Mutational analysis of an antibody Fv designed against the phosphocarrier protein HPr

The target is HPr from Alteribacter, possibly a single domain of the protein: MVITCSFRKDRHFSVQKILAIIQTTSRFDSDIYIVNKGISYNLKSVLGVMNLFFTAASGQVFSIKAEGLDAEEAVRALTKQIENTKT

The starting design pairs heavy-chain (HC) and light-chain (LC) variable domains, each numbered sequentially: VH: EVQLVQSGAEVKKPGESLKISCKGSGYTFTSYLIGWVRQMPGKGLEWMGFIQPGKSPSNYAPSFQGQVTISADKSISTAYLQWSSLKASDTAMYYCARVLHTEDGDGLDSWGQGTLVTVSS VL: DIQMTQSPSSLSASVGDRVTITCRASQSVSKILAWYQQKPGKAPKLLIYAASTLQSGVPSRFSGSGSGTDFTLTISSLQPEDFATYYCQQFSGYPPTFGQGTKVEIK

This is the structural model for those sequences.
Amino acid sequence: MVITCSFRKDRHFSVQKILAIIQTTSRFDSDIYIVNKGISYNLKSVLGVMNLFFTAASGQVFSIKAEGLDAEEAVRALTKQIENTKT
Amino acid sequence: EVQLVQSGAEVKKPGESLKISCKGSGYTFTSYLIGWVRQMPGKGLEWMGFIQPGKSPSNYAPSFQGQVTISADKSISTAYLQWSSLKASDTAMYYCARVLHTEDGDGLDSWGQGTLVTVSS
Amino acid sequence: DIQMTQSPSSLSASVGDRVTITCRASQSVSKILAWYQQKPGKAPKLLIYAASTLQSGVPSRFSGSGSGTDFTLTISSLQPEDFATYYCQQFSGYPPTFGQGTKVEIK
Repeated sequence: MVITCSFRKDRHFSVQKILAIIQTTSRFDSDIYIVNKGISYNLKSVLGVMNLFFTAASGQVFSIKAEGLDAEEAVRALTKQIENTKT
Repeated sequence: EVQLVQSGAEVKKPGESLKISCKGSGYTFTSYLIGWVRQMPGKGLEWMGFIQPGKSPSNYAPSFQGQVTISADKSISTAYLQWSSLKASDTAMYYCARVLHTEDGDGLDSWGQGTLVTVSS
Repeated sequence: DIQMTQSPSSLSASVGDRVTITCRASQSVSKILAWYQQKPGKAPKLLIYAASTLQSGVPSRFSGSGSGTDFTLTISSLQPEDFATYYCQQFSGYPPTFGQGTKVEIK
């Protein structure tokens, strides 16, 4: 099962928020990627994702792609977490 | 071929400053993270922190925050680790390493040869 | 920090033996785990990443398995050049912590 959602990087997106997102992904068996300009990055890998976020512009839109049996559950958890950290 | 070449061994006294270097070649230096790893004599490996040269601020493991400074000069493809005031407990081997990023995971795929730092009173 | 605990701390083995080393994480690290070999006086060398993927140039006698909290490095037939210390490292949480190491010695 493949589930996709989108979110927007804002200027207040911190390293701590990135680390918390990655910790959430580690609870799921699905392969989880963040997609930027057609390139996929493993969202379970802390250093690779930090690298992506250091180079991305504020306001840039990303997609999260999850593939596996628990993919819907994973995307729900990540979407909820990202929405809760925007304030 | 990817290579990381570190500066030579150092013998220092407590309270002295030190800056050691790690020069990368054979790849696009600013496209990868460089991590620093400490190995105290007879002990295991400890992650200290990292930098993406020219792209990111340095980031530190909590136990090394405020203890060292990680920096880079992208114009000469070189990363640095420095102390403002060395302690005897800083005696260790220090490695730099490149972070491999793949769709499947990460690893430290290229390591410098190490820099032995000896701090004796 | 995520604690990585290796077992055993050391072992003695003969050339040709099957050697198994385990690494346990204090919380799930998914499959985001690497294994390294370090010989005395040398830098560590990456053997395996993503729990089971062999790094280029690493002999096929090395294999890795596991997911979540429990991981295994296996050497199917130990060779003279395999006597070394082995470390696991997780890259799921920050800092990406290492296990304490497993020394493989000649019997």

The site centers on the target's helical segment from V46 to T55, flanked by the K44–S45 loop, neighboring helices and strands bearing D31, Y33, N42 and E67. Initially, target L47 sits among HC L33, W47, F50, V99 and H101 and LC F91 and Y94, while HC Q52 hydrogen-bonds to target N51. All structures are computed, and each verdict on binding is a prediction from those models, not a measurement. Each design is made from and compared with the reference, the best design so far.

1. HC E103R replaces a CDR-H3 glutamate whose backbone hydrogen-bonds to target N42. The design scores above the starting Fv and becomes the reference. The arginine keeps that bond, lies against target Y33 and S40, and forms salt bridges with target D31 and E67. The gain probably comes from removing a negative charge near an acidic patch and supplying a side chain that engages the strands.

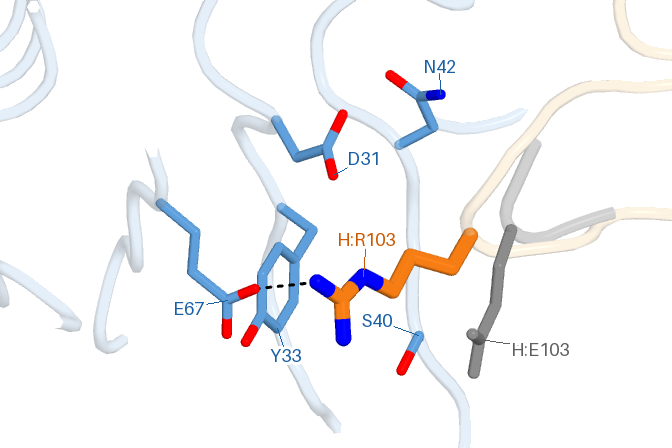
HC E103R beside target D31, Y33, S40, N42 and E67, with the old side chain gray, the new one orange and target residues blue. Each close-up shows one of several predicted models, with close polar atoms joined by dashes; the description keeps to bonds found in a majority of the models.

2. HC H101F and LC I32T alter a histidine touching target L47 and an isoleucine touching target K44 and S45. The pair is predicted to stabilize the complex, and both are carried forward. The phenylalanine meets target Y41, G48 and N51, while the threonine keeps the isoleucine's partners. HC R103 loses its bonds to target N42 and E67. Broader ring contact may help, but neither mutation is tested alone.

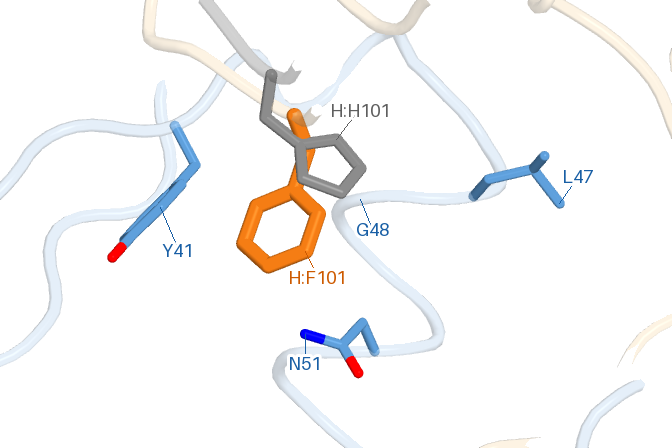
HC H101F with target Y41, L47, G48 and N51.

3. In CDR-H2, HC S56P changes a serine with no persistent target contact, and HC P57M a proline resting against target F54. Predicted binding is essentially unchanged, so the reference stands. The new proline makes no lasting contact either, and the methionine simply takes over the contact with target F54.

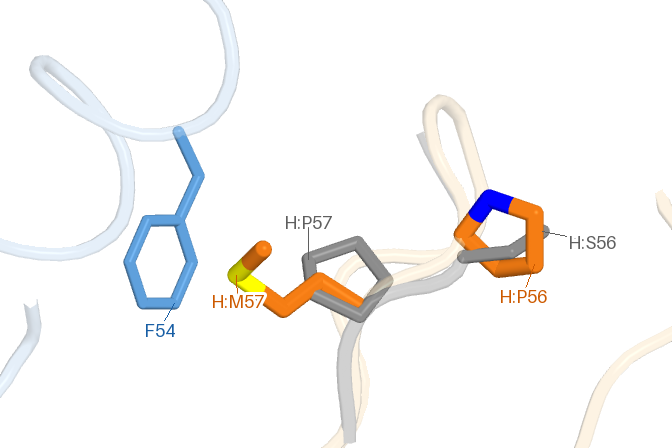
HC P57M and HC S56P near target F54.

4. HC Q52E puts a carboxylate in place of the amide that hydrogen-bonds to target N51 and touches target F54 and T55. This design is expected to be a much weaker binder and is discarded. The glutamate only grazes target N51 and T55. HC S31 also loses its backbone bond to target N51, and HC F50 and P57 lose target F54. Glutamate is close to glutamine in shape but cannot donate a side-chain hydrogen bond, and its charge is probably costly against this uncharged helix face.

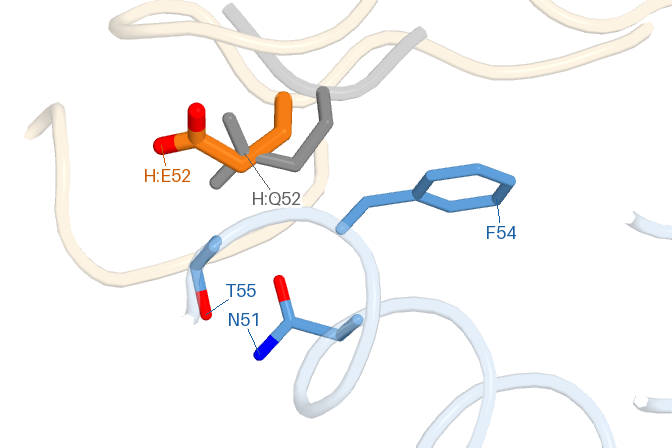
HC Q52E with target N51, F54 and T55.

5. HC K55Y replaces a lysine contacting target T55, and LC S30R a CDR-L1 serine that just brushes target K44. The result scores level with the reference, and neither is retained. The tyrosine adds contact with target F54. The arginine hydrogen-bonds to the backbone of target S26 and F28 and pairs with target D29, but approaches the like-charged target K44. That repulsion, or HC D106 losing contacts with target S45 and L47, may offset the additions.

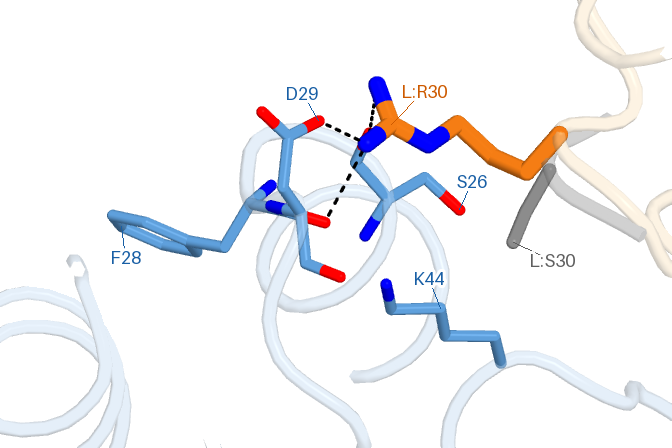
LC S30R with target S26, F28, D29 and K44.

6. HC S31R lengthens a CDR-H1 residue whose backbone hydrogen-bonds to target N51. No appreciable change in binding is predicted, and the serine stays. The arginine preserves that bond, touches target I39 and hydrogen-bonds to the backbone of target K37. These additions may only repay the cost of ordering a flexible side chain.

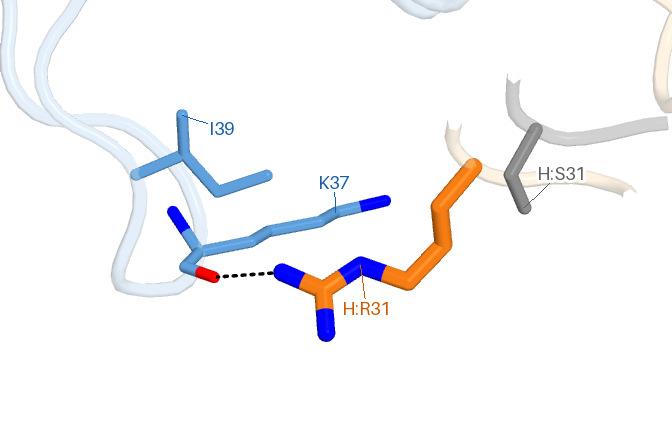
HC S31R with target K37 and I39.

7. HC P57M, at the proline beside target F54, is combined with HC G107E, at a CDR-H3 glycine with no stable target contact. The design is expected to be a stronger binder and becomes the reference. The methionine again lies against target F54, and the glutamate has no steady partner on the target. Elsewhere, HC N59 gains target M50 and HC F101 and R103 recover target L47 and N42, although HC S31 loses target N51 and LC Y94 loses target L19. Since HC P57M brought no gain in design 3, the glutamate may act indirectly through its loop, but the contacts do not settle the cause.

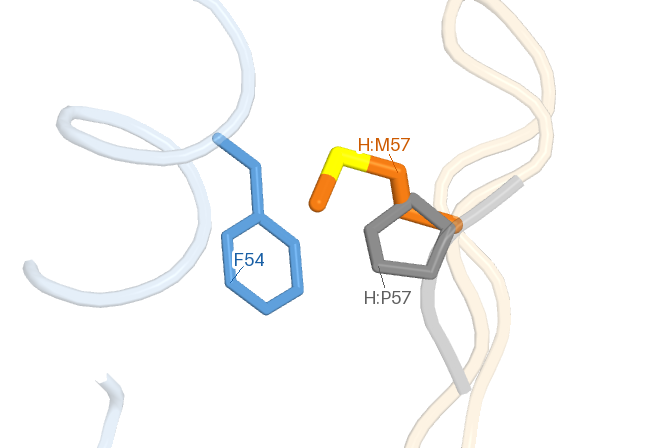
HC P57M against target F54.

8. LC S30R, at the serine skimming target S26 and K44, is paired with LC P96V, at a CDR-L3 proline touching target L47. The design scores alongside the reference and is set aside. The valine maintains contact with target L47, suggesting that another small nonpolar residue fits here. The arginine repeats its bonds to target S26, F28 and D29, still close to target K44.

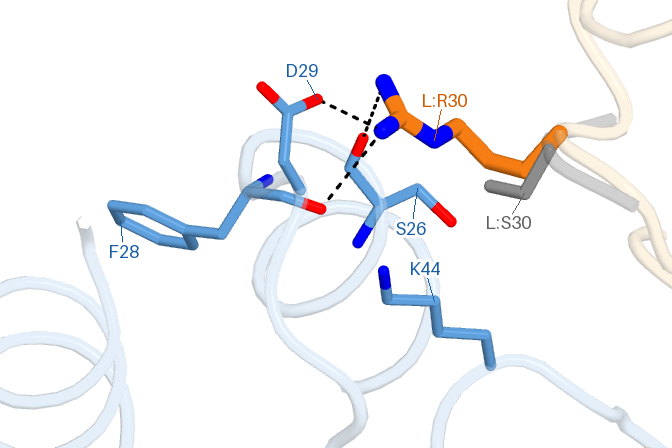
LC S30R with target S26, F28, D29 and K44, in the design carrying LC P96V.

9. The same LC S30R mutation is joined by LC Q55H, at a CDR-L2 glutamine that does not consistently reach the target. The pair is predicted neither to stabilize nor to destabilize the complex, leaving the reference in place. The histidine also makes no lasting contact, and the arginine's interactions are as before.

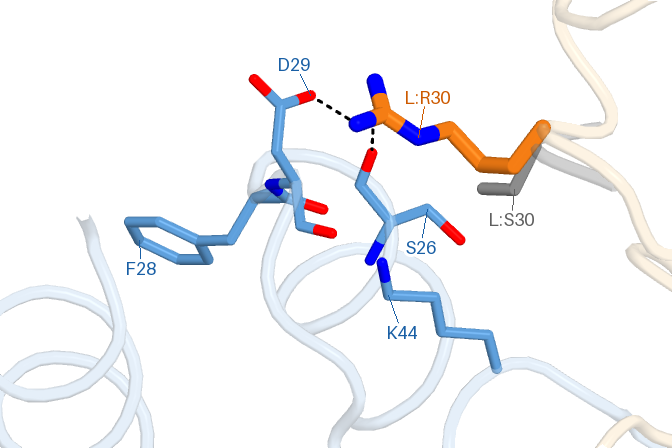
LC S30R with target S26, F28, D29 and K44, in the design carrying LC Q55H.

10. LC S30R alone replaces the serine that lightly touches target S26 and K44. Expected affinity is about the same, and the mutation is not adopted. The arginine's hydrogen bonds and salt bridge recur, so even in isolation they bring no net benefit. Repulsion from target K44 and the cost of shedding water plausibly cancel them.

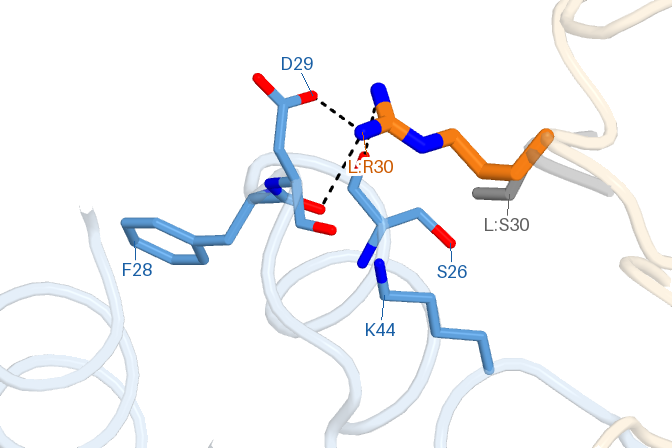
LC S30R as a single mutation, with target S26, F28, D29 and K44.

11. LC Y94I removes a CDR-L3 ring that contacts target L47 and M50. It scores on a par with the reference, which keeps its tyrosine. The isoleucine retains target M50 and exchanges target L47 for L19 and V46. One set of hydrophobic contacts apparently serves as well as another.

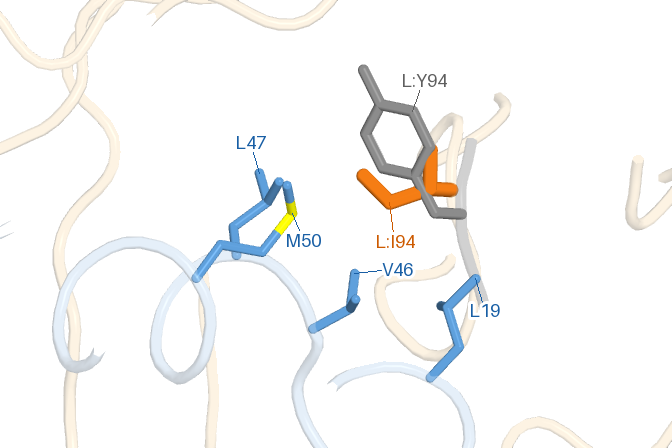
LC Y94I with target L19, V46, L47 and M50.

12. HC N59W and LC P96M enlarge an asparagine touching target M50 and the proline touching target L47. Together they are predicted to destabilize the complex, and both are dropped. The tryptophan adds target V15 and the methionine adds target V46, each keeping the old partner, while LC S92 gains a hydrogen bond to target S26. These contacts do not explain the decline. Crowding is possible, but neither mutation can be singled out.

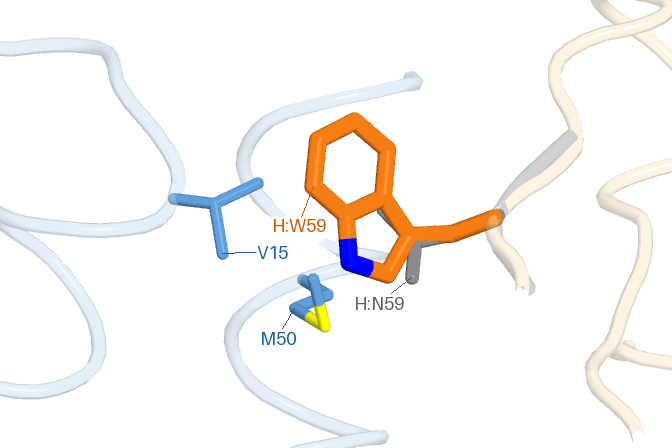
HC N59W with target V15 and M50.

13. HC F101Y adds a hydroxyl to the ring contacting target Y41, L47, G48 and N51, while LC Y94M replaces the tyrosine beside target L47 and M50. Modeled binding hardly moves, and the reference is kept. Both new residues preserve the old contacts. HC Y101 adds a hydrogen bond to target N51, and LC M94 reaches target L19 and V46. The new bond may merely replace one to water.

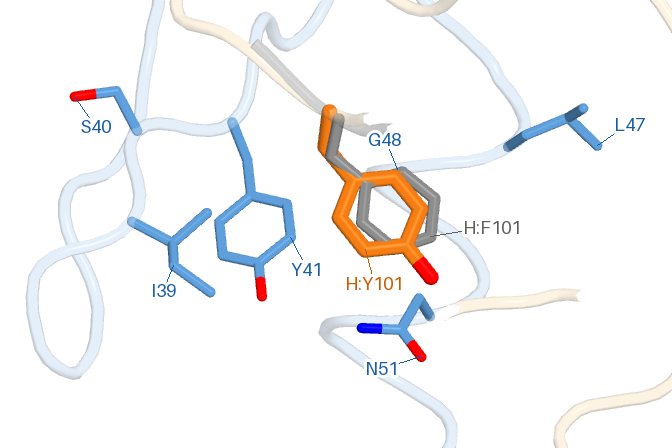
HC F101Y with target I39, S40, Y41, L47, G48 and N51.

14. HC R103Y replaces the arginine engaging target Y33, N42 and E67, and LC S92N a serine in marginal contact with target I22, S26, K44 and V46. The design scores neither clearly above nor below the reference and is not taken forward. The tyrosine loses the salt bridge but keeps target Y33 and N42, and hydrogen-bonds to target D31 and the S40 backbone. The asparagine bonds to target S26 and the K44 backbone. A positive charge at HC 103 may therefore be dispensable, unless the asparagine masks a loss.

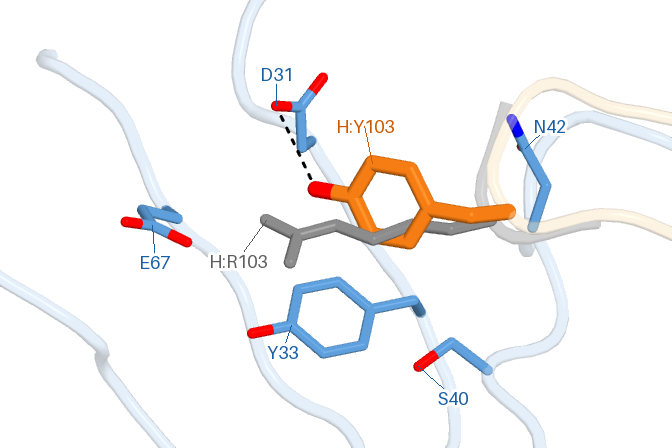
HC R103Y with target D31, Y33, S40, N42 and E67.

15. HC F101H restores histidine at the ring touching target Y41, L47, G48 and N51. LC F91L accompanies it, changing a residue that contacts target L47 and shares a main-chain hydrogen bond with target V46. Comparable binding is predicted, so the reference remains. Both positions lose target L47, but the leucine keeps the main-chain bond, and the histidine touches target I39 and hydrogen-bonds to target N51. This tolerance cautions against crediting phenylalanine alone for design 2.

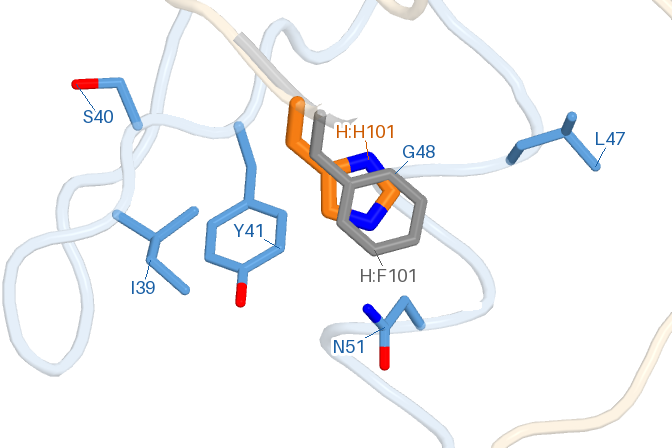
HC F101H with target I39, S40, Y41, L47, G48 and N51.

The best overall is design 7, which carries HC P57M, H101F, E103R and G107E with LC I32T. It scores far above the starting Fv, and its interface is predicted with confidence: VH: EVQLVQSGAEVKKPGESLKISCKGSGYTFTSYLIGWVRQMPGKGLEWMGFIQPGKSMSNYAPSFQGQVTISADKSISTAYLQWSSLKASDTAMYYCARVLFTRDGDELDSWGQGTLVTVSS VL: DIQMTQSPSSLSASVGDRVTITCRASQSVSKTLAWYQQKPGKAPKLLIYAASTLQSGVPSRFSGSGSGTDFTLTISSLQPEDFATYYCQQFSGYPPTFGQGTKVEIK

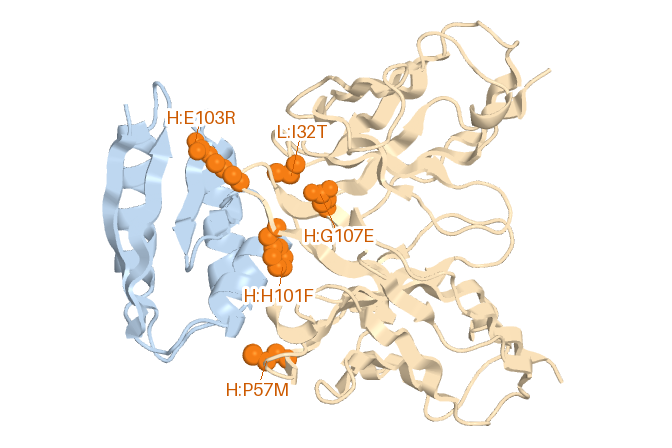
The final complex, with the target pale blue, the binder pale orange and side chains that differ from the start as orange spheres.

The predictions favor a largely nonpolar enclosure for target L47 and M50, built from HC L33, W47, F50, V99 and F101 and LC F91, Y94 and P96. Polar anchors border it: HC Q52 binds target N51, and HC D106 and the LC F91 backbone bind the main chain at the start of the helix. HC 103 suits arginine, or perhaps tyrosine, facing the acidic patch around target Y33. HC 101 accepts several rings and LC 94 several hydrophobic side chains. HC M57, against target F54, is favored together with HC E107, and LC T32 together with HC F101.

The models argue against glutamate at HC 103, most strongly against glutamate at HC 52, and against enlarging HC 59 and LC 96 together. Arginines at the rim, at HC 31 or LC 30, add contacts without improving predicted binding.